# Side-chain swaps in a minibinder against a STAS domain-containing protein

The target was a STAS domain-containing protein from Georgenia.

Target sequence: MPSDAFASGSAAVLASPTRVRIVLAGELDLAIRSDIEEACRDARRYRLPVDLDVRNVTFMDSSIVVLIFSLAASSPLRVIGSTELVQFLFDVTGLAARVEMLEEDPGFPST

Starting binder sequence: MRRRLRGLRKARAVILYNPSTRTATVAFQVEGRTYGVVVEDPEQIRRLKEAAKRSNGFIDVEAEMDPDDPDRVERLFHDGRELDLRSPSRRVLQ

All structures and binding outcomes described here were computed, with no affinity measurements behind them.

## The hydrophobic patch around target Phe88

Step 1 changed binder phenylalanine 58 to tyrosine, in a loop where the ring lay against target Glu84, Leu85 and Phe88. With this swap in place, predicted binding was far weaker than for the starting design, which remained the incumbent. The variant could not be placed reliably on the target. Tyrosine adds only a hydroxyl, which may have been too polar or bulky for this largely hydrophobic site.

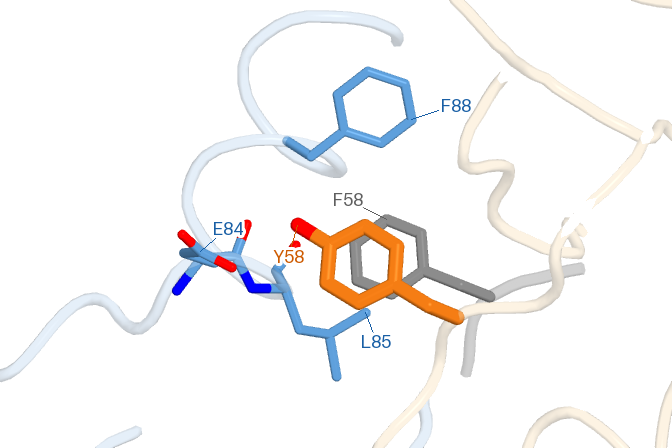
Binder phenylalanine 58 (gray) to tyrosine (orange), with target Glu84, Leu85 and Phe88 (blue). Only one of the repeated predictions is pictured each time, with dashes for its possible hydrogen bonds; the description keeps to bonds found in a majority of the models.

Step 2 combined valine 14 to tyrosine and phenylalanine 28 to tyrosine, on the binder's first and second strands. Val14 had contacted target Phe88 and Leu89, while Phe28 grazed target Phe88. This variant was expected to bind far more weakly than the incumbent. No dependable binding mode emerged. Crowding at position 14 was plausible, although neither swap was tested alone.

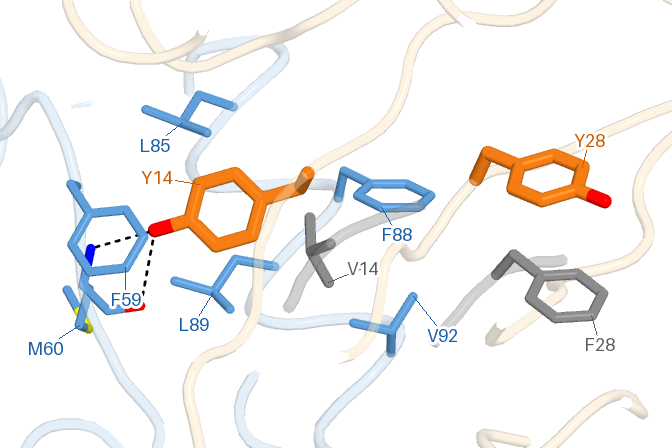
Valine 14 to tyrosine and phenylalanine 28 to tyrosine, near target Phe88, Leu89 and Val92.

Step 3 paired proline 19 to glycine with phenylalanine 58 to tyrosine. The binder's loop proline had rested on target Leu30 and Ser63, and its phenylalanine on target Glu84, Leu85 and Phe88. The pair amounted to a large predicted loss for binding. The complex was poorly defined, as with Tyr58 alone, leaving the effect of the flexible glycine unknown.

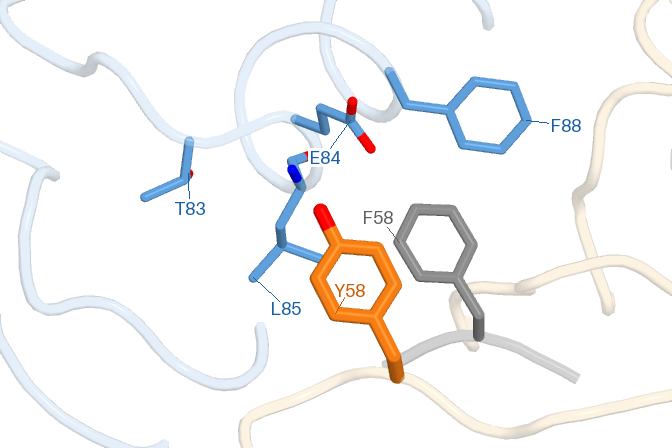
Phenylalanine 58 to tyrosine, with target Thr83, Glu84, Leu85 and Phe88.

## The binder's first strand and interface loops

Step 4 changed tyrosine 17 to histidine on the binder's first strand, where the backbone hydrogen-bonded to target Ser62. With histidine in place, modelled binding was about the same as for the incumbent, which was retained. The hydrogen bonds persisted, consistent with their reliance on the main chain, while binder Pro19 lost contact with target Ser63.

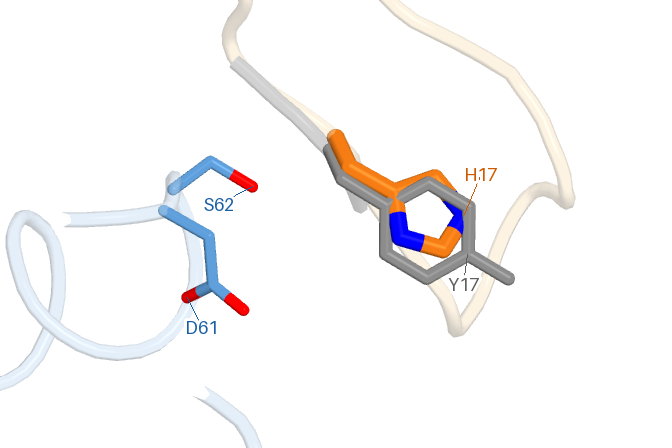
Tyrosine 17 to histidine, with target Asp61 and Ser62.

Step 5 introduced asparagine 56 to histidine and leucine 93 to valine in binder loops. The asparagine had only brushed target Thr58 and Leu85, and the leucine target Val92. Expected binding was on par with the incumbent's, and neither swap was kept. His56 remained marginal and Val93 made no lasting contact, suggesting that both contributed little. Binder Asn18 and Pro19 lost contacts with target Ser62 and Ser63, respectively, at no evident net cost.

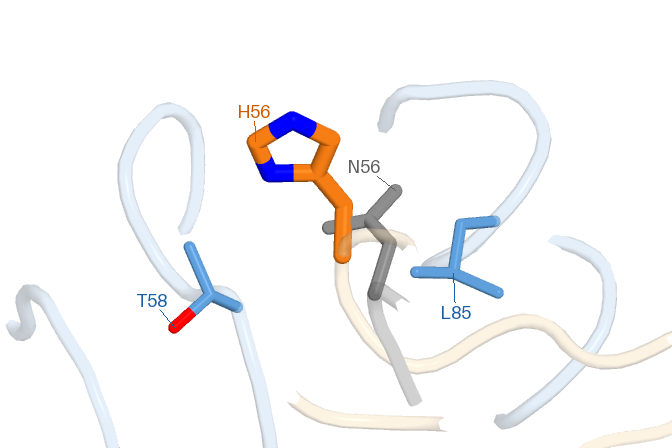
Asparagine 56 to histidine, with target Thr58 and Leu85.

Step 6 combined isoleucine 15 to valine on the binder's first strand with serine 20 to aspartate in the following loop. Ile15 had grazed target Met60, and Ser20 had no consistent partner. The result was a predicted gain for binding, and the variant became the incumbent. Asp20 formed a salt bridge with target Arg33, while Val15 made no stable contact. Binder Pro19 gained contact with target Asp61, and binder Asn18 lost its hydrogen bond to target Ser62. The new charge pair offered a plausible explanation, although this step did not separate the swaps.

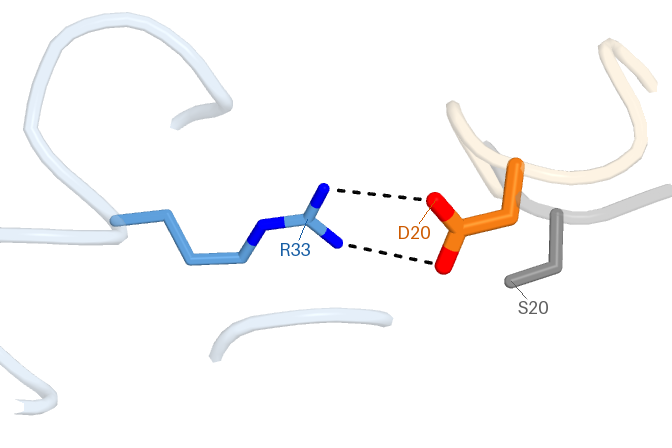
Serine 20 to aspartate, with target Arg33.

Step 7 joined asparagine 18 to glutamine with phenylalanine 58 to tyrosine. Binder Asn18 by then only skimmed target Ser62, whereas Phe58 sat against target Glu84, Leu85 and Phe88. With both in place, computed binding was far weaker than for the incumbent. The binder's placement was uncertain, and Tyr58 could have accounted for this without any contribution from the glutamine.

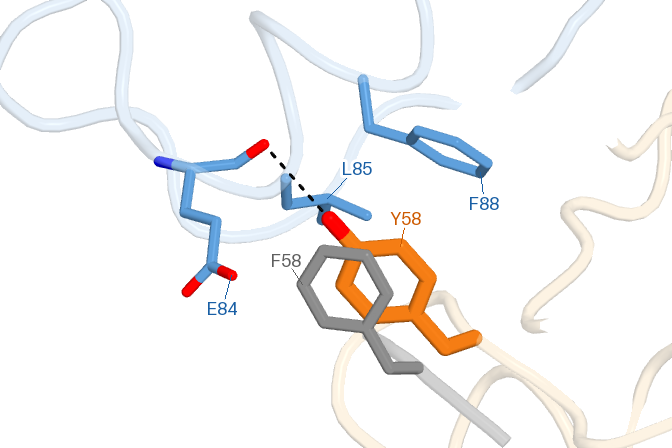
Phenylalanine 58 to tyrosine, beside target Glu84, Leu85 and Phe88.

Step 8 changed leucine 16 to valine, at a first-strand binder position that contacted target Leu89. This variant was expected to bind much more weakly than the incumbent. It yielded no reliable complex. Valine is also hydrophobic, but it is shorter and branches nearer the backbone, so it probably lacked the reach to meet the target helix.

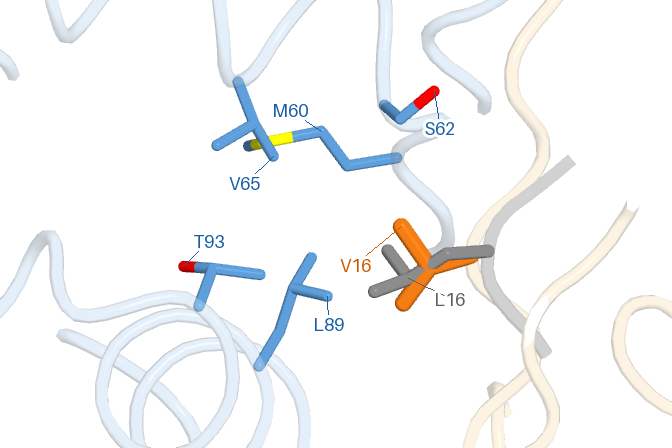
Leucine 16 to valine, with target Met60, Ser62, Val65, Leu89 and Thr93.

Step 9 applied tyrosine 17 to histidine to the binder now carrying Val15 and Asp20. The tyrosine backbone was still hydrogen-bonded to target Ser62. The swap registered as a gain in predicted binding and was carried forward. The hydrogen bonds were unchanged, and binder Gln29 lost contact with target Val92, so the contacts did not explain the gain. Given the neutral result in step 4, the benefit may have depended on the surrounding sequence.

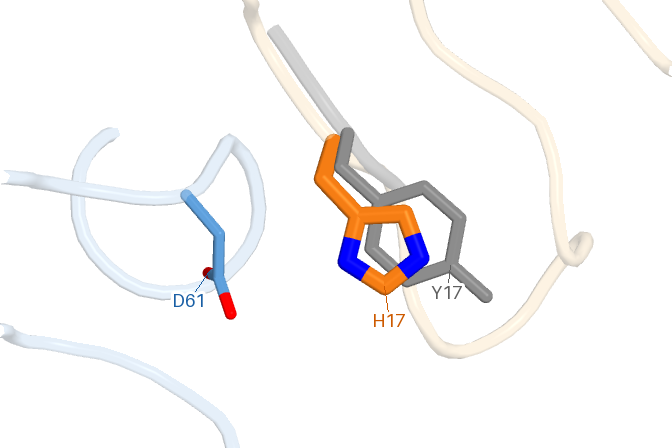
Tyrosine 17 to histidine, beside target Asp61.

Step 10 made two swaps on the binder's first strand, arginine 12 to lysine and histidine 17 to threonine. Arg12 had formed a salt bridge with target Glu84, and His17 backbone hydrogen bonds with target Ser62. With these in place, predicted binding was weaker than for the incumbent. Both interactions survived, binder Gln29 regained target Val92, and binder Lys49 formed a salt bridge with target Asp29. The contacts thus neither explained the loss nor singled out a swap.

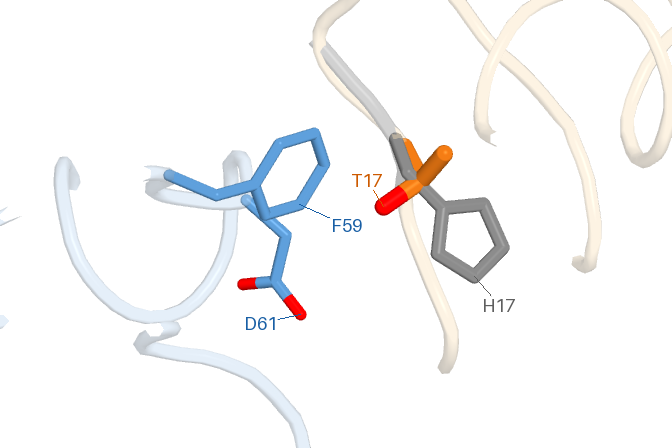
Histidine 17 to threonine, with target Phe59 and Asp61.

## The binder's helix and the strand and loop contacts

Step 11 combined lysine 53 to arginine with phenylalanine 58 to glutamate. From the binder's helix, Lys53 had lain against target Phe59 and Glu27, forming a salt bridge with the latter; Phe58 had contacted target Glu84, Leu85 and Phe88. Expected binding was far weaker than the incumbent's, and no well-defined complex resulted. Glutamate removed an aromatic surface and may have repelled target Glu84, though the arginine's share was unresolved.

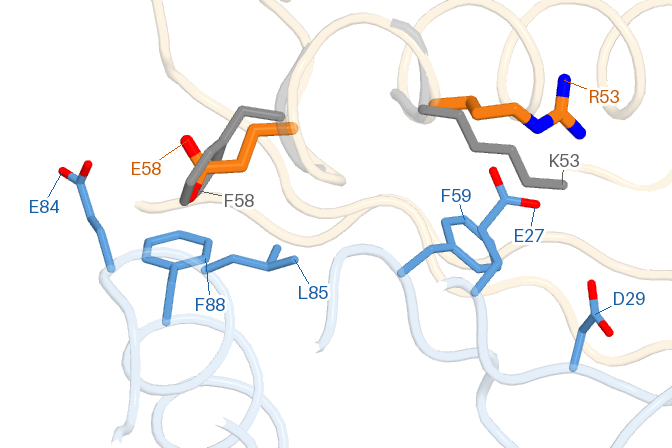
Lysine 53 to arginine and phenylalanine 58 to glutamate, overlaid on the earlier design's pose, with target Glu27, Asp29, Phe59, Glu84, Leu85 and Phe88.

Step 12 paired valine 14 to alanine with phenylalanine 58 to leucine. Both binder residues had touched target Phe88, with the valine also meeting target Leu89 and the phenylalanine target Glu84 and Leu85. Together they represented a large loss in modelled binding. Leu58 kept all three partners, Ala14 no longer reached Leu89, and binder Ala52 gained contact with target Phe59. One or both smaller side chains probably filled the hydrophobic patch less completely.

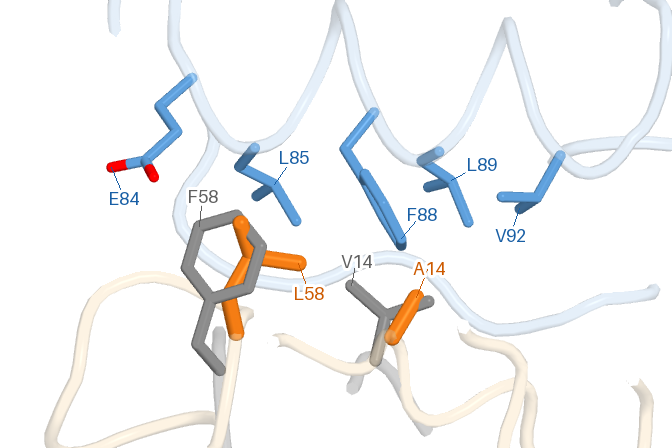
Valine 14 to alanine and phenylalanine 58 to leucine, with target Glu84, Leu85, Phe88, Leu89 and Val92.

Step 13 changed binder histidine 17 to phenylalanine, at the backbone contact with target Ser62. With phenylalanine in place, computed binding was far weaker than for the incumbent. One hydrogen bond to Ser62 remained, but the bond between the two backbones disappeared. A ring lacking the polar groups of histidine or tyrosine may have suited this position poorly.

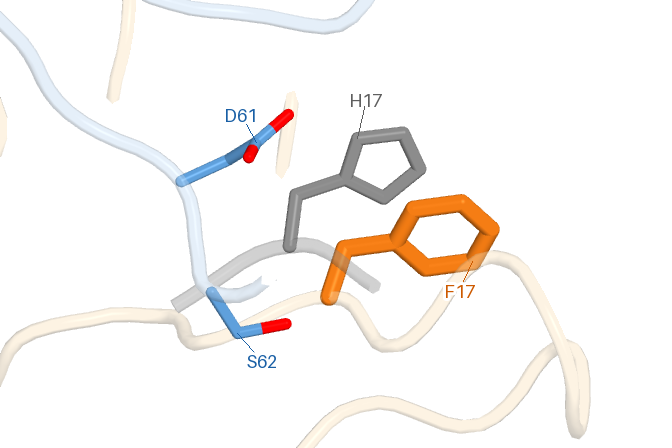
Histidine 17 to phenylalanine, with target Asp61 and Ser62.

Step 14 combined lysine 53 to histidine with phenylalanine 58 to glutamate. The binder's lysine had engaged target Glu27 and Phe59, and its phenylalanine target Glu84, Leu85 and Phe88. This variant was expected to bind far more weakly than the incumbent. Its position on the target was unresolved. A mostly neutral histidine would be a poor salt-bridge partner, but its effect could not be separated from that of Glu58.

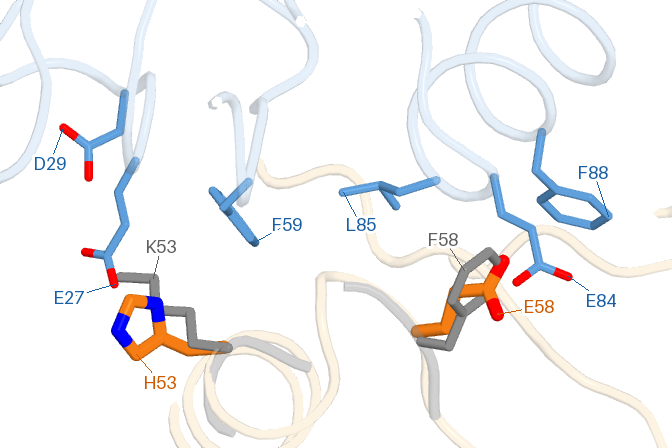
Lysine 53 to histidine and phenylalanine 58 to glutamate, overlaid on the earlier design's pose, with target Glu27, Asp29, Phe59, Glu84, Leu85 and Phe88.

Step 15 changed binder histidine 17 to glutamine, where the main chain bonded to target Ser62. The swap was a large predicted loss for binding. Both hydrogen bonds remained and binder Gln29 regained target Val92, leaving the loss unexplained by contacts. Polarity and intact backbone bonds were apparently insufficient at this position.

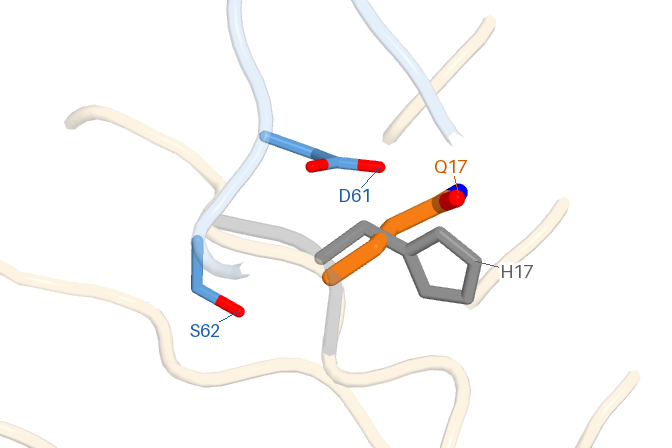
Histidine 17 to glutamine, with target Asp61 and Ser62.

Step 16 made two binder loop swaps, aspartate 20 to asparagine and phenylalanine 58 to glutamate. Asp20 had paired with target Arg33, and Phe58 had rested on target Glu84, Leu85 and Phe88. With both in place, modelled binding was far weaker than for the incumbent. As with every Glu58 variant, no reliable arrangement emerged, which cast suspicion on the glutamate without isolating it.

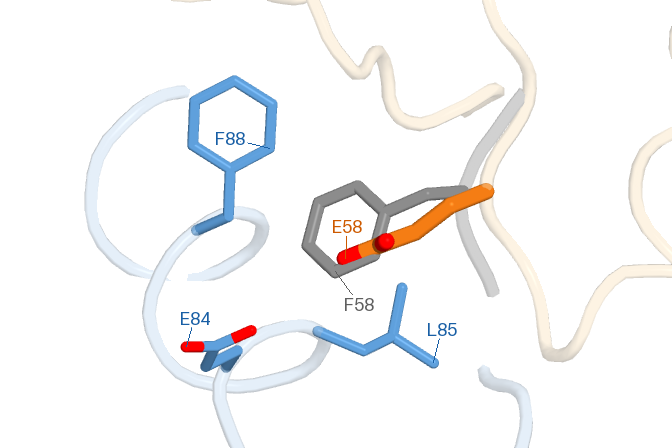
Phenylalanine 58 to glutamate, with target Glu84, Leu85 and Phe88.

Step 17 changed only binder aspartate 20 to asparagine, at the salt bridge with target Arg33. Expected binding was weaker than the incumbent's. Asn20 had no lasting partner, and binder Pro19 lost contact with target Asp61. Because asparagine resembles aspartate in shape but is neutral, the result suggested that the negative charge mattered.

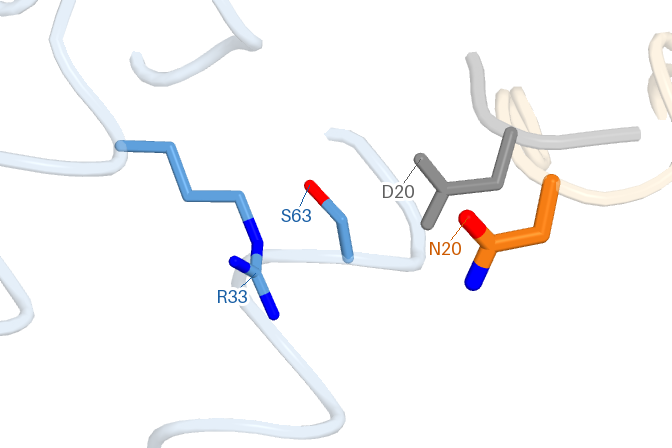
Aspartate 20 to asparagine, with target Arg33 and Ser63.

Step 18 combined lysine 49 to valine in the binder's helix with asparagine 56 to glycine in the following loop. Lys49 had lain against target Phe59, while Asn56 brushed target Thr58 and Leu85. The pair was a predicted gain for binding and was kept. Val49 retained the Phe59 contact, binder Ala52 joined it, and Gly56 stayed peripheral. Valine may have offered the ring a better nonpolar surface, or glycine may have eased the loop's turn; neither was tested alone.

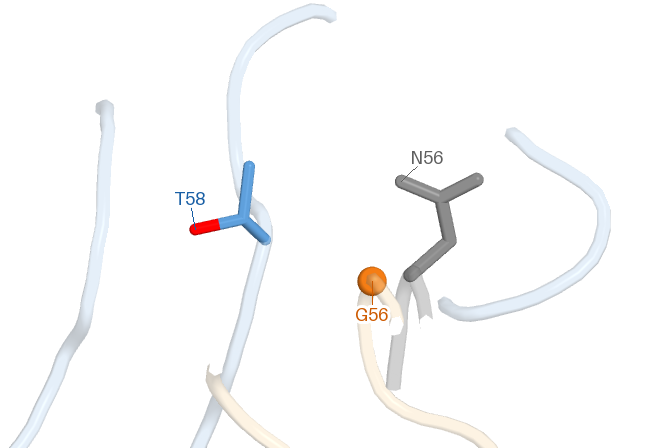
Asparagine 56 to glycine, with target Thr58.

## The interface as a whole

The best design came from step 18 and carried Val15, His17, Asp20, Val49 and Gly56. It was predicted to bind far better than the starting design, with a confidently modelled interface.

Final binder sequence: MRRRLRGLRKARAVVLHNPDTRTATVAFQVEGRTYGVVVEDPEQIRRLVEAAKRSGGFIDVEAEMDPDDPDRVERLFHDGRELDLRSPSRRVLQ

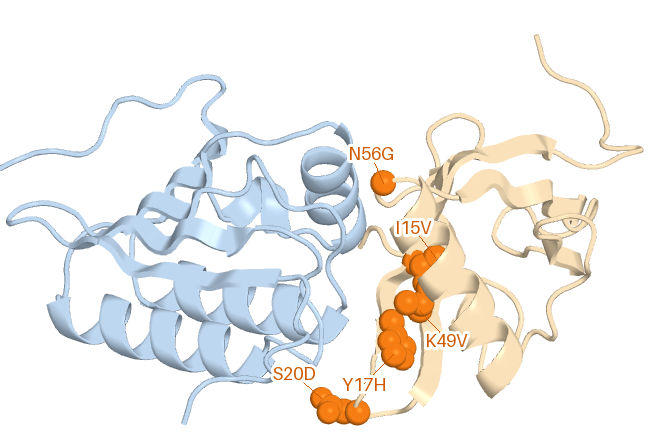
The final complex, with the target pale blue, the binder pale orange and side chains that differ from the start as orange spheres.

The predictions favored close hydrophobic coverage of target Leu85, Phe88, Leu89 and Thr93 by binder Val14, Leu16 and Phe58. Binder Ala27, Gln29 and Thr34, which were never varied, added contacts with target Phe88 and Val92. Binder Val49, Ala52 and Lys53 formed a second patch around target Phe59.

Around these patches, the favored design offered complementary charges: binder Arg12 for target Glu84, binder Asp20 for target Arg33, and binder Lys53 for target Glu27 and Asp29. Only the charge at position 20 was tested in isolation. Histidine was preferred at binder position 17, whose backbone bonded to target Ser62, with binder Pro19 resting on target Asp61 and Ser63.

The predictions argued against shortening binder Leu16, neutralizing Asp20, replacing His17 with phenylalanine or glutamine, and adding a hydroxyl to Phe58. On the less direct evidence of paired swaps, they also disfavored resizing Val14 and placing a smaller or acidic side chain at position 58.